This target is a thioesterase from the bacterium Lawsonella, or possibly one domain of it; enzymes of this class hydrolyse thioester bonds. The chain shown is:
Target sequence: MSPRAGNYSCELEIRWSDFDQLGEVTDTTYVELAREARLRFVKDTWIRRGFTAPPMVVRHLEVDYLKPLLFGMEKVKVELTVQAVTASSYTLRHELRDERGDVVAVVDSVLVAFDVDSRRQVELEPALQLMLTEYQAAADGEQ

The binder is a nanobody of 113 residues, numbered straight along the chain rather than by an antibody scheme.
Starting sequence: EVQLVESGGGVVQPGGSLRLSCVASRITYRLLQMAWYRQTPGNQRDWLATITIAGTAYYADSVKGRFTVSRDNAKNTVYLQMNSLRPEDTALYYCRDDVRRYWGQGTLVTVSS

Here is the predicted structure of the unmutated complex.
């Protein structure tokens, strides 16, 4: 019954400057919160294991805005799941939750490894691909 | 330009062991995240093992338990210890700098049947 999910989560502060004049977190702020969570994910999983993080760019971004984050809310929890890994990309799902645990937004990003000198998409090394699969949701309840 | 130089290849009987080494051609070139691959004629290079800067190791299923990747930072050298060698391990073995994407020239391992 308990599928093994390679979950990563972190908690981020919402800054008072993140709210618009209506007292809601602006739409671009959700993307920035997802980016911050991704940077922490890279630090806590990738860098801590000694991987050198290759330059990555977002090739595709989808956002589903479900509930507002309202003025007075101080923190958001971001749960990250690897949705897909290919030879040159991975897809990261960010579920943003308010302090009550409600999902307020879902951000999916496709990240591609990029070589700045050649200006081309490059491979993810096989060990990194393997590491990323540890954070995929288990499909059939394996642990 | 920097070249990665593999050594330690040779002829060994099945069940035998070899240790491969990988160094850089310039003393000032620090080995970072490094990997071992092998290639048989007409085929793509197959990934075998990776060792991170911190010394964490990852292995392909085909060699897990028989091969061990390690590093000696004082000697700026990465190793591949190959045990219980089989004829199918016969190949040209390469080290690769995964960060800078450089390949070595390869060292030949022959496991005689």
């Amino acid at each position: 019954m308990s599928p093994r999910a390679g979950n990563y989560s972190c908690e981020l502060e919402i800054r008072w400057s993140d709210f618009d004049q209506l007292g809601e977190v602006t739409d671009t702020t959700y993307v920035e919160l997802a980016r911050e969570a991704r940077l922490r994910f890279v630090k806590d999983t990738w860098i801590r294991r000694g991987f050198t993080a290759p330059p990555m760019v977002v090739r595709h971004l989808e956002v589903d805005y479900l509930k507002p984050l309202l003025f007075g809310m101080e923190k958001v929890k971001v749960e990250l799941t690897v949705q897909a890994v290919t030879a040159s990309s991975y897809t990261l799902r960010h579920e943003l939750r308010d302090e009550r645990g409600d999902v307020v937004a879902v951000v999916d990003s496709v990240l591609v490894a990029f070589d700045v000198d050649s200006r081309r998409q490059v491979e993810l090394e096989p060990a990194l691909q393997l590491m990323l699969t540890e954070y995929q949701a288990a499909a059939d309840g394996e642990q | 330009e920097v070249q990665l130089v593999e050594s330690g290849g040779g002829v060994v009987q099945p069940g035998g062991s070899l240790r491969l080494s990988c160094v850089a051609s310039r003393i000032t070139y620090r080995l970072l995240q490094m990997a071992w691959y092998r290639q048989t004629p007409g085929n793509q290079r197959d990934w075998l093992a990776t060792i991170t800067i911190a010394g964490t190791a990852y292995y392909a299923d085909s060699v897990k338990g028989r091969f061990t990747v390690s590093r000696d930072n004082a000697k700026n050298t990465v190793y591949l210890q190959m045990n219980s060698l089989r004829p199918e391990d016969t190949a040209l073995y390469y080290c690769r700098d995964d960060v800078r994407r450089y390949w070595g020239q390869g060292t030949l391992v022959t496991v005689s049947s």

No binding measurement enters this account: every structure, contact and effect below is computed.

The site joins two helical stretches of the target through loops. Trp46, Arg48 and Arg49 end one helix and lead into a loop of Gly50, Phe51 and Thr52. Nearby are Val122 and Glu125, then a second helix with Pro126, Ala127, Leu130, Met131 and Glu134. Asp115 lies on a strand. The surface therefore offers an exposed aromatic ring, a greasy helical face, and both acidic and basic groups.

In the starting model, the binder's Gln33 (CDR1) lies against target Phe51 and hydrogen-bonds to Glu125 and to the backbone of target Thr52. Framework Trp47 covers Pro126 and Ala127. From CDR2, Thr50 meets Ala127, Thr52 meets Gly50 and Phe51, and Tyr58 spans Phe51, Ala127 and Leu130. From CDR3, Asp98 sits beside Glu125, an acid near an acid, while Val99 touches target Thr52 and Arg101 touches Val122. This design is the first reference.

## Trial 1: Arg96→Tyr

Arg96 is in CDR3 and has no lasting contact with the target in the reference. The change swaps a long, positively charged side chain for an aromatic one. The predicted effect is negative, and the reference stays. The model doesn't place Tyr96 reliably, so contacts don't explain the result; losing a positive charge near an acidic part of the target may contribute.

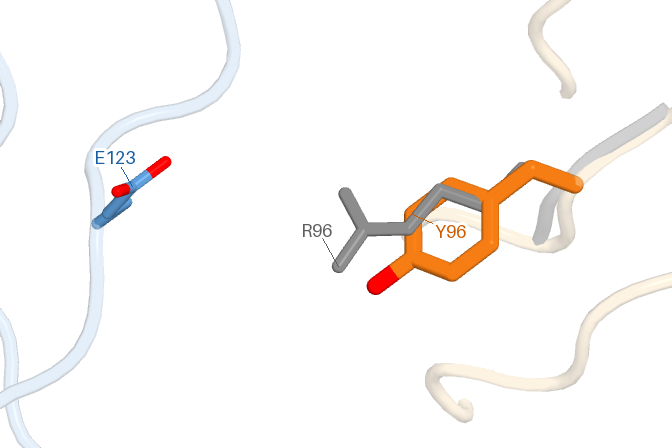
Close-up of Arg96→Tyr on the binder, with the old side chain in gray, the new one in orange and target residue Glu123 in blue. Throughout, dashed lines are the polar contacts of just the one model drawn; a bond that most other predictions lack is treated as absent in the text.

## Trial 2: Thr52→Gly

The binder's Thr52, in CDR2, hydrogen-bonds through its side chain to the backbone of target Arg49 and rests on Gly50 and Phe51. Glycine removes that side chain altogether. Computed binding goes up by a large margin, and the variant becomes the reference. Gly52 keeps only slight contact with Gly50 and Phe51, but its neighbors gain: Trp47 reaches Leu130, Thr56 meets Phe51, and Tyr58 hydrogen-bonds to Arg49. A smaller residue here probably lets the surrounding side chains settle better, which would outweigh the lost hydrogen bond.

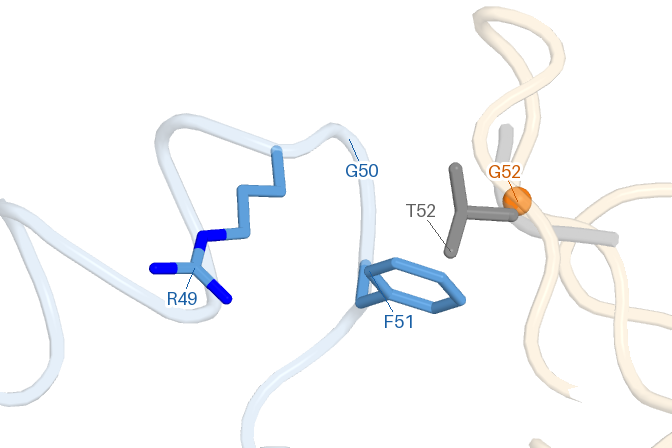
Close-up of Thr52→Gly on the binder, with target residues Arg49, Gly50 and Phe51.

## Trial 3: Gly52→Trp

The same position now goes from no side chain to the largest one. Gly52 only grazes target Gly50 and Phe51. The change is computed to be strongly unfavorable, so Gly52 stays. No dependable placement emerges for Trp52. Its bulk is the likely problem, since the loop sits close to the target here.

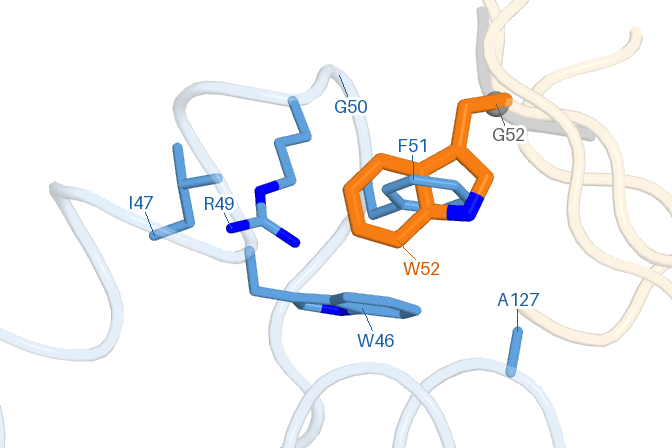
Close-up of Gly52→Trp, with the variant laid onto the earlier design's pose and target residues including Arg49, Gly50 and Phe51.

## Trial 4: Thr50→Asn

Thr50, in CDR2, sits against Ala127 on the target's second helix. Asparagine is somewhat larger and carries a polar amide. The change is predicted to be very harmful, and the reference is kept. Yet Asn50 still touches Ala127 and adds Phe51, so the contact list alone would not foretell the loss. One plausible reason is that the amide is poorly matched to these nonpolar neighbors.

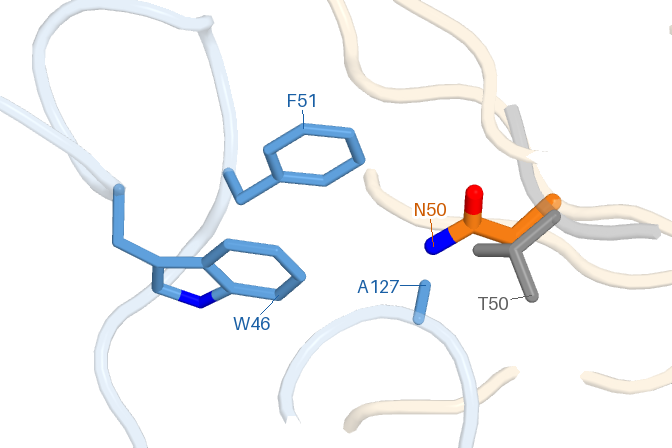
Close-up of Thr50→Asn on the binder, with target residues Trp46, Phe51 and Ala127.

## Trial 5: Thr50→Tyr

Position 50 next receives a large aromatic side chain in place of the threonine that meets Ala127. This variant is expected to reduce affinity greatly, and Thr50 remains. The model cannot settle on a position for Tyr50. The space beside Ala127 is probably too tight for a ring of that size.

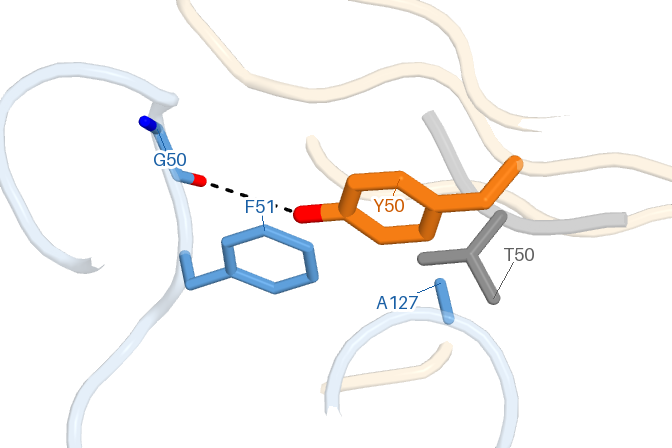
Close-up of Thr50→Tyr on the binder, with target residues Gly50, Phe51 and Ala127.

## Trial 6: Ala54→Lys

Ala54, in CDR2, makes no lasting contact with the target. Lysine brings a long, flexible, charged side chain. The predicted effect is positive, and the variant becomes the new reference, now carrying Gly52 and Lys54. The Lys54 side chain hydrogen-bonds to the backbone of Arg48 and lies against Gly50. Reach is the likely advantage: alanine is too short to make these contacts.

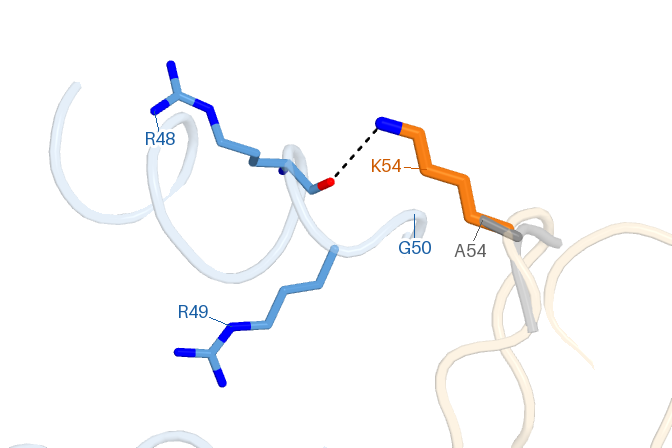
Close-up of Ala54→Lys on the binder, with target residues Arg48, Arg49 and Gly50.

## Trial 7: Gln33→Asp

Gln33 touches Phe51 and hydrogen-bonds to both Glu125 and the backbone of target Thr52. Aspartate is shorter and negatively charged. On its own, this change is computed to be highly unfavorable, and Gln33 stays. The contacts of Asp33 cannot be read with any assurance. A likely cause is charge: the new acid joins the binder's Asp98 in the neighborhood of the target's Glu125.

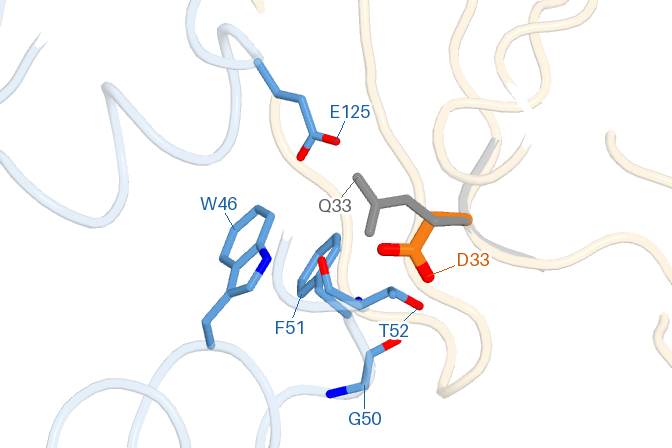
Close-up of Gln33→Asp, with the variant laid onto the earlier design's pose and target residues including Phe51, Thr52 and Glu125.

## Trial 8: Gln33→Glu + Gly52→Ser + Tyr58→Phe

Three positions change together. Gln33 has the contacts just described, and Gly52 only grazes the loop. Tyr58 hydrogen-bonds to Arg49 and covers Phe51, Ala127, Leu130 and Met131; phenylalanine keeps its ring but loses the hydroxyl. Computed binding goes down sharply, and none of the three is carried forward. All three new side chains are uncertainly placed. The added acid and the missing hydroxyl could each hurt, but this variant cannot separate them.

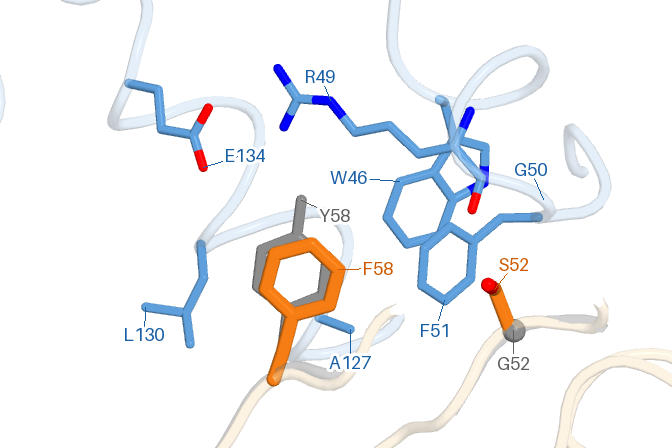
Close-up of Tyr58→Phe and Gly52→Ser, with the variant laid onto the earlier design's pose and target residues including Arg49, Phe51 and Leu130.

## Trial 9: Ile51→Phe + Thr56→Tyr + Arg101→Phe

Ile51 makes only light contact with target Phe51. Thr56 hydrogen-bonds to the backbone of Arg49 and meets Phe51. Arg101, in CDR3, now forms a salt bridge with Asp115 and touches Val122. Replacing all three with aromatics is predicted to be very harmful, so the reference holds. The new Phe51 on the binder does no more than the isoleucine did, and Tyr56 touches Arg49 and Phe51 without the hydrogen bond. Thr50 gains Phe51 and Lys54 gains Arg49, but Val99 loses target Thr52 and Phe101 finds no stable partner. The lost salt bridge is a reasonable suspect, though the combination leaves this open.

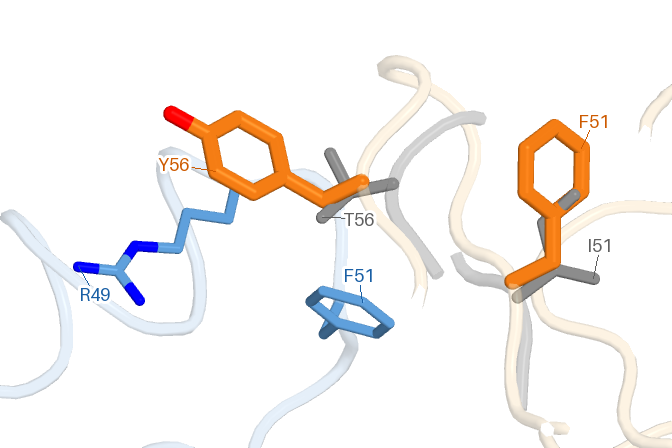
Close-up of Thr56→Tyr and Ile51→Phe on the binder, with target residues Arg49 and Phe51.

## Trial 10: Tyr58→Trp + Asp98→Leu + Arg101→Gln

Tyr58 has its hydrogen bond to Arg49 and its broad nonpolar contact, Asp98 sits against the like-charged Glu125, and Arg101 pairs with Asp115. The variant enlarges the first side chain and removes the charge from the other two. It is expected to reduce affinity greatly, and the reference is unchanged. None of the new side chains has a trustworthy position. Losing the positive charge opposite Asp115 may matter, but the three effects cannot be untangled.

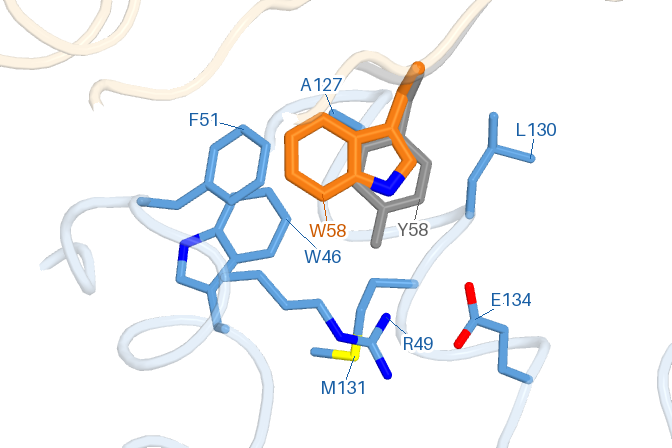
Close-up of Tyr58→Trp, with the variant laid onto the earlier design's pose and target residues including Arg49, Phe51 and Leu130.

## Trial 11: Gln33→Glu

Here glutamate is tested alone at position 33, in place of the glutamine that contacts Phe51, Glu125 and target Thr52. The predicted effect is strongly negative, and Gln33 stays. The binder is modelled in a different pose, with Glu33 forming a salt bridge to Arg35 and touching Leu39. An acid near Glu125 is probably unwelcome, while a basic residue elsewhere offers it a partner.

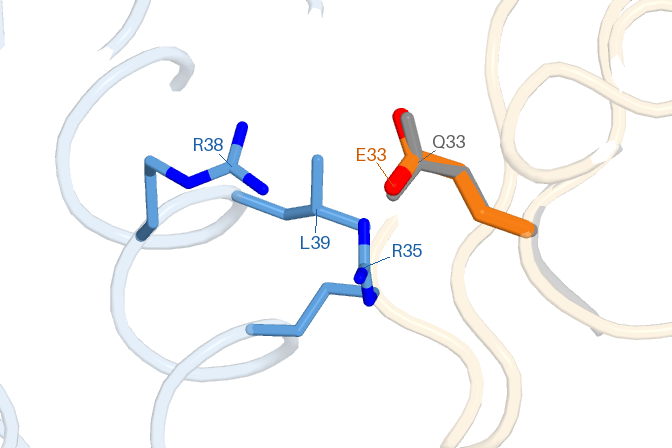
Close-up of Gln33→Glu, with the old binder laid onto the new pose and target residues Arg35, Arg38 and Leu39.

## Trial 12: Thr56→Ala

Thr56 hydrogen-bonds to the backbone of Arg49 and touches Phe51. Alanine cannot make that side-chain hydrogen bond. The change is predicted to be harmless, with no real difference either way, and the reference keeps Thr56. Ala56 still meets Phe51 and also touches Arg49. The hydrogen bond therefore seems to add little to predicted binding.

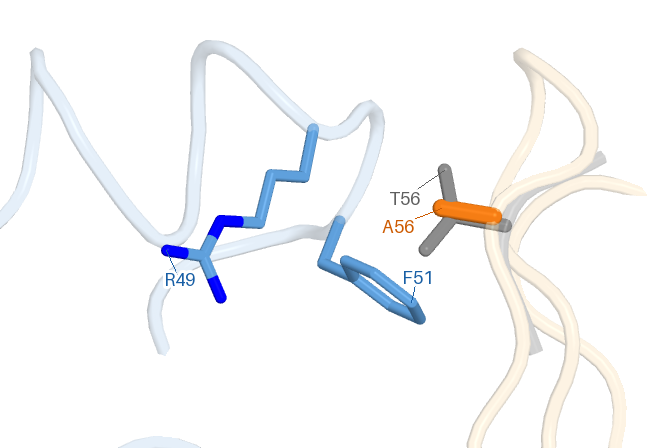
Close-up of Thr56→Ala on the binder, with target residues Arg49 and Phe51.

## Trial 13: Arg96→Tyr

This change returns, now in the reference with Gly52 and Lys54. Arg96 still has no lasting contact. Computed binding falls steeply, a larger drop than in the starting design, and Arg96 remains. Tyr96 again lacks a reliable placement. The contacts offer no explanation, though loss of the positive charge remains a possible one.

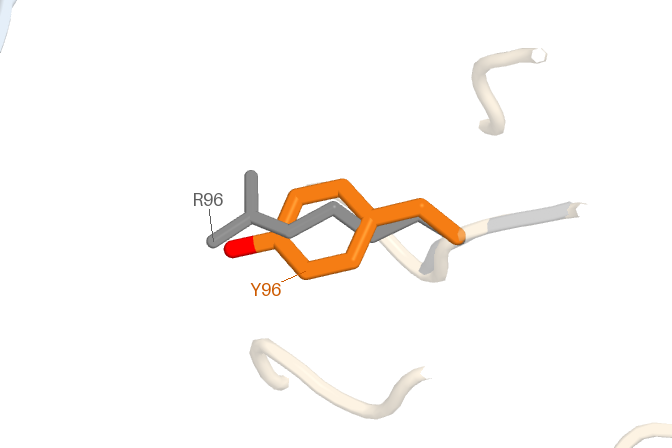
Close-up of Arg96→Tyr, with the variant laid onto the earlier design's pose and no target residue close enough to be drawn.

## Trial 14: Thr50→Arg + Gly52→Arg + Arg101→Glu

Thr50 meets Ala127, Gly52 grazes Gly50 and Phe51, and Arg101 pairs with Asp115 while touching Val122. The variant puts two long basic side chains in CDR2 and reverses the charge in CDR3. It is computed to be very unfavorable, and the reference stands. The modelled contacts are too uncertain to interpret. Glu101 would put an acid near Asp115, a likely penalty, but the two arginines may share the blame.

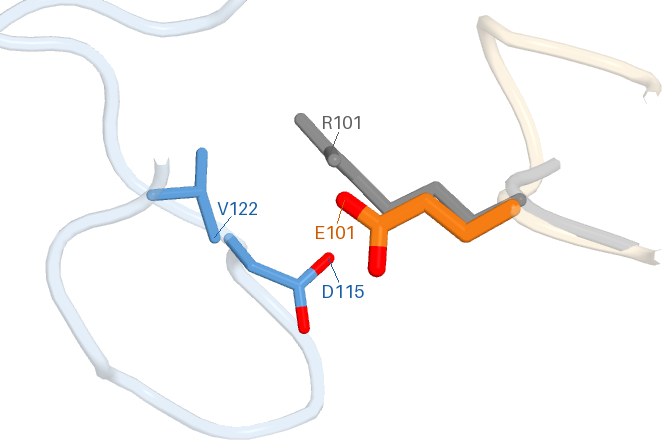
Close-up of Arg101→Glu, with the variant laid onto the earlier design's pose and target residues Asp115 and Val122.

## Trial 15: Arg101→Gly

Now position 101 changes alone, and glycine removes the whole side chain that pairs with Asp115 and touches Val122. The change is predicted to be very harmful, so Arg101 stays. Gly101 has no dependable pose. With nothing else altered, the result suggests that the arginine side chain itself matters, plausibly through its charge and its length.

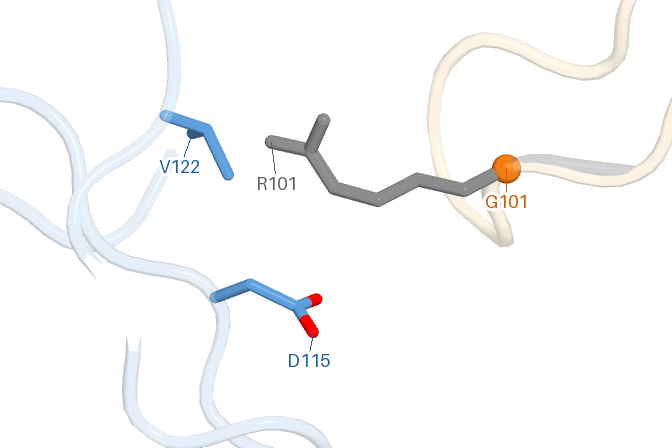
Close-up of Arg101→Gly, with the variant laid onto the earlier design's pose and target residues Asp115 and Val122.

## Trial 16: Gln33→Asp + Gly52→Ser + Asp98→Thr

Gln33 contacts Phe51, Glu125 and the backbone of target Thr52; Gly52 grazes the loop; Asp98 is the acid beside Glu125. The variant moves a negative charge into CDR1, removes one from CDR3, and gives position 52 a small hydroxyl. Together the changes are expected to enhance affinity, and all three enter the new reference. Asp33 hydrogen-bonds to both the backbone and the side chain of target Thr52 and touches Phe51. Ser52 hydrogen-bonds to the backbone of Arg49 and meets Gly50 and Phe51, while Thr98 still touches Glu125. Elsewhere, Lys54 gains Arg49, Tyr58 gains a hydrogen bond to Glu134, and Arg96 forms a salt bridge with Glu125. Removing Asp98 may relieve the crowding of acids and make Asp33 tolerable, but no variant isolates that effect.

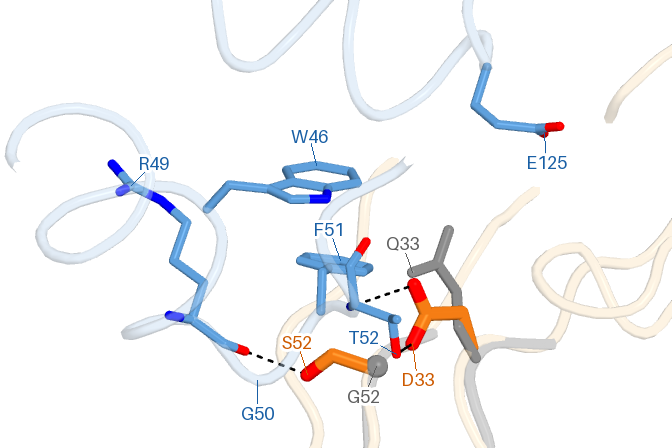
Close-up of Gln33→Asp and Gly52→Ser on the binder, with target residues including Arg49, Phe51, Thr52 and Glu125.

## Trial 17: Ser52→Thr

Ser52 hydrogen-bonds to the backbone of Arg49 and rests on Gly50 and Phe51. Threonine keeps the hydroxyl and adds one methyl group. The predicted effect is strongly negative, and Ser52 stays. Thr52 retains all of those contacts, but its neighbors suffer: Ile53 loses its backbone hydrogen bond and its contact with Gly50, and Lys54 loses its hydrogen bond to the backbone of Arg48. The extra methyl probably crowds the loop.

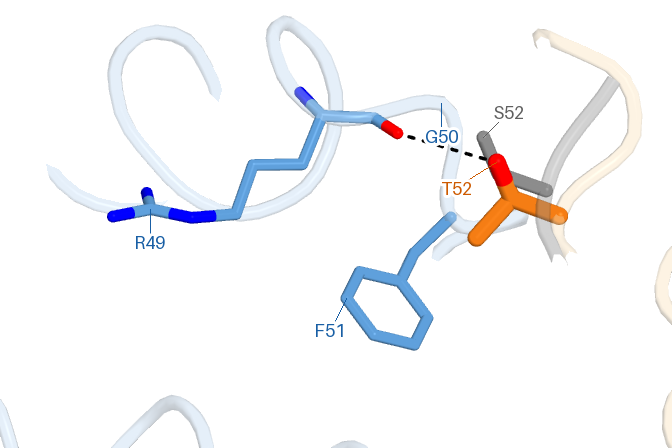
Close-up of Ser52→Thr on the binder, with target residues Arg49, Gly50 and Phe51.

## The best design and what this target wants

The best design is the Trial 16 variant. It differs from the start by Gln33→Asp, Thr52→Ser, Ala54→Lys and Asp98→Thr, and its predicted binding is far better.
Final sequence: EVQLVESGGGVVQPGGSLRLSCVASRITYRLLDMAWYRQTPGNQRDWLATISIKGTAYYADSVKGRFTVSRDNAKNTVYLQMNSLRPEDTALYYCRDTVRRYWGQGTLVTVSS

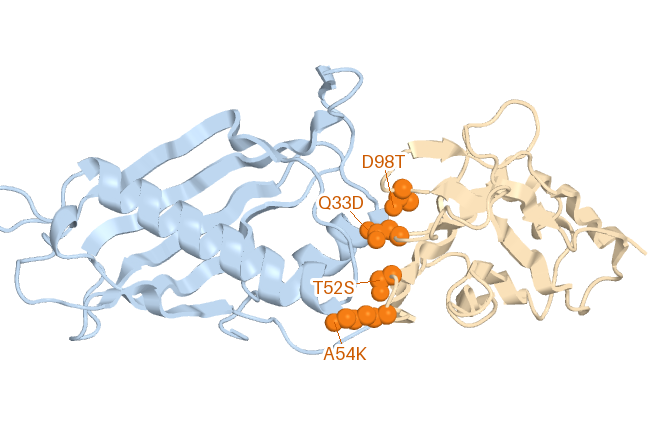
The whole final complex, with the target in pale blue, the binder in pale orange and the side chains that differ from the start as orange spheres.

The predictions favor a CDR2 that fits closely over the target's Arg48–Phe51 segment. Position 52 needs a very small residue: glycine and serine both appear in favored designs, while threonine and tryptophan are disfavored. Position 50 favors threonine over the larger asparagine and tyrosine. Position 54 benefits from lysine's reach to the target backbone, and position 56 accepts threonine or alanine equally well.

Tyr58 and Trp47 cover the greasy helical face around Ala127 and Leu130. Tyr58 also hydrogen-bonds to Arg49 and Glu134. Phenylalanine and tryptophan at position 58 appear only in losing combinations, so keeping tyrosine is prudent rather than proven; Trp47 is never varied.

Charge needs care near Glu125. Arg96 is worth keeping, since tyrosine is unfavorable both times, and in the final model the arginine pairs with Glu125. Arg101 is also favored: its removal alone is very harmful in prediction, although the final model shows it touching Val122 without the earlier salt bridge to Asp115. At position 33, an acid alone is disfavored. Aspartate succeeds only alongside Ser52 and Thr98, so it is best treated as part of that set. The main things to avoid are bulk at positions 50 and 52, loss of the CDR3 arginines, and acids added near Glu125 without relief elsewhere.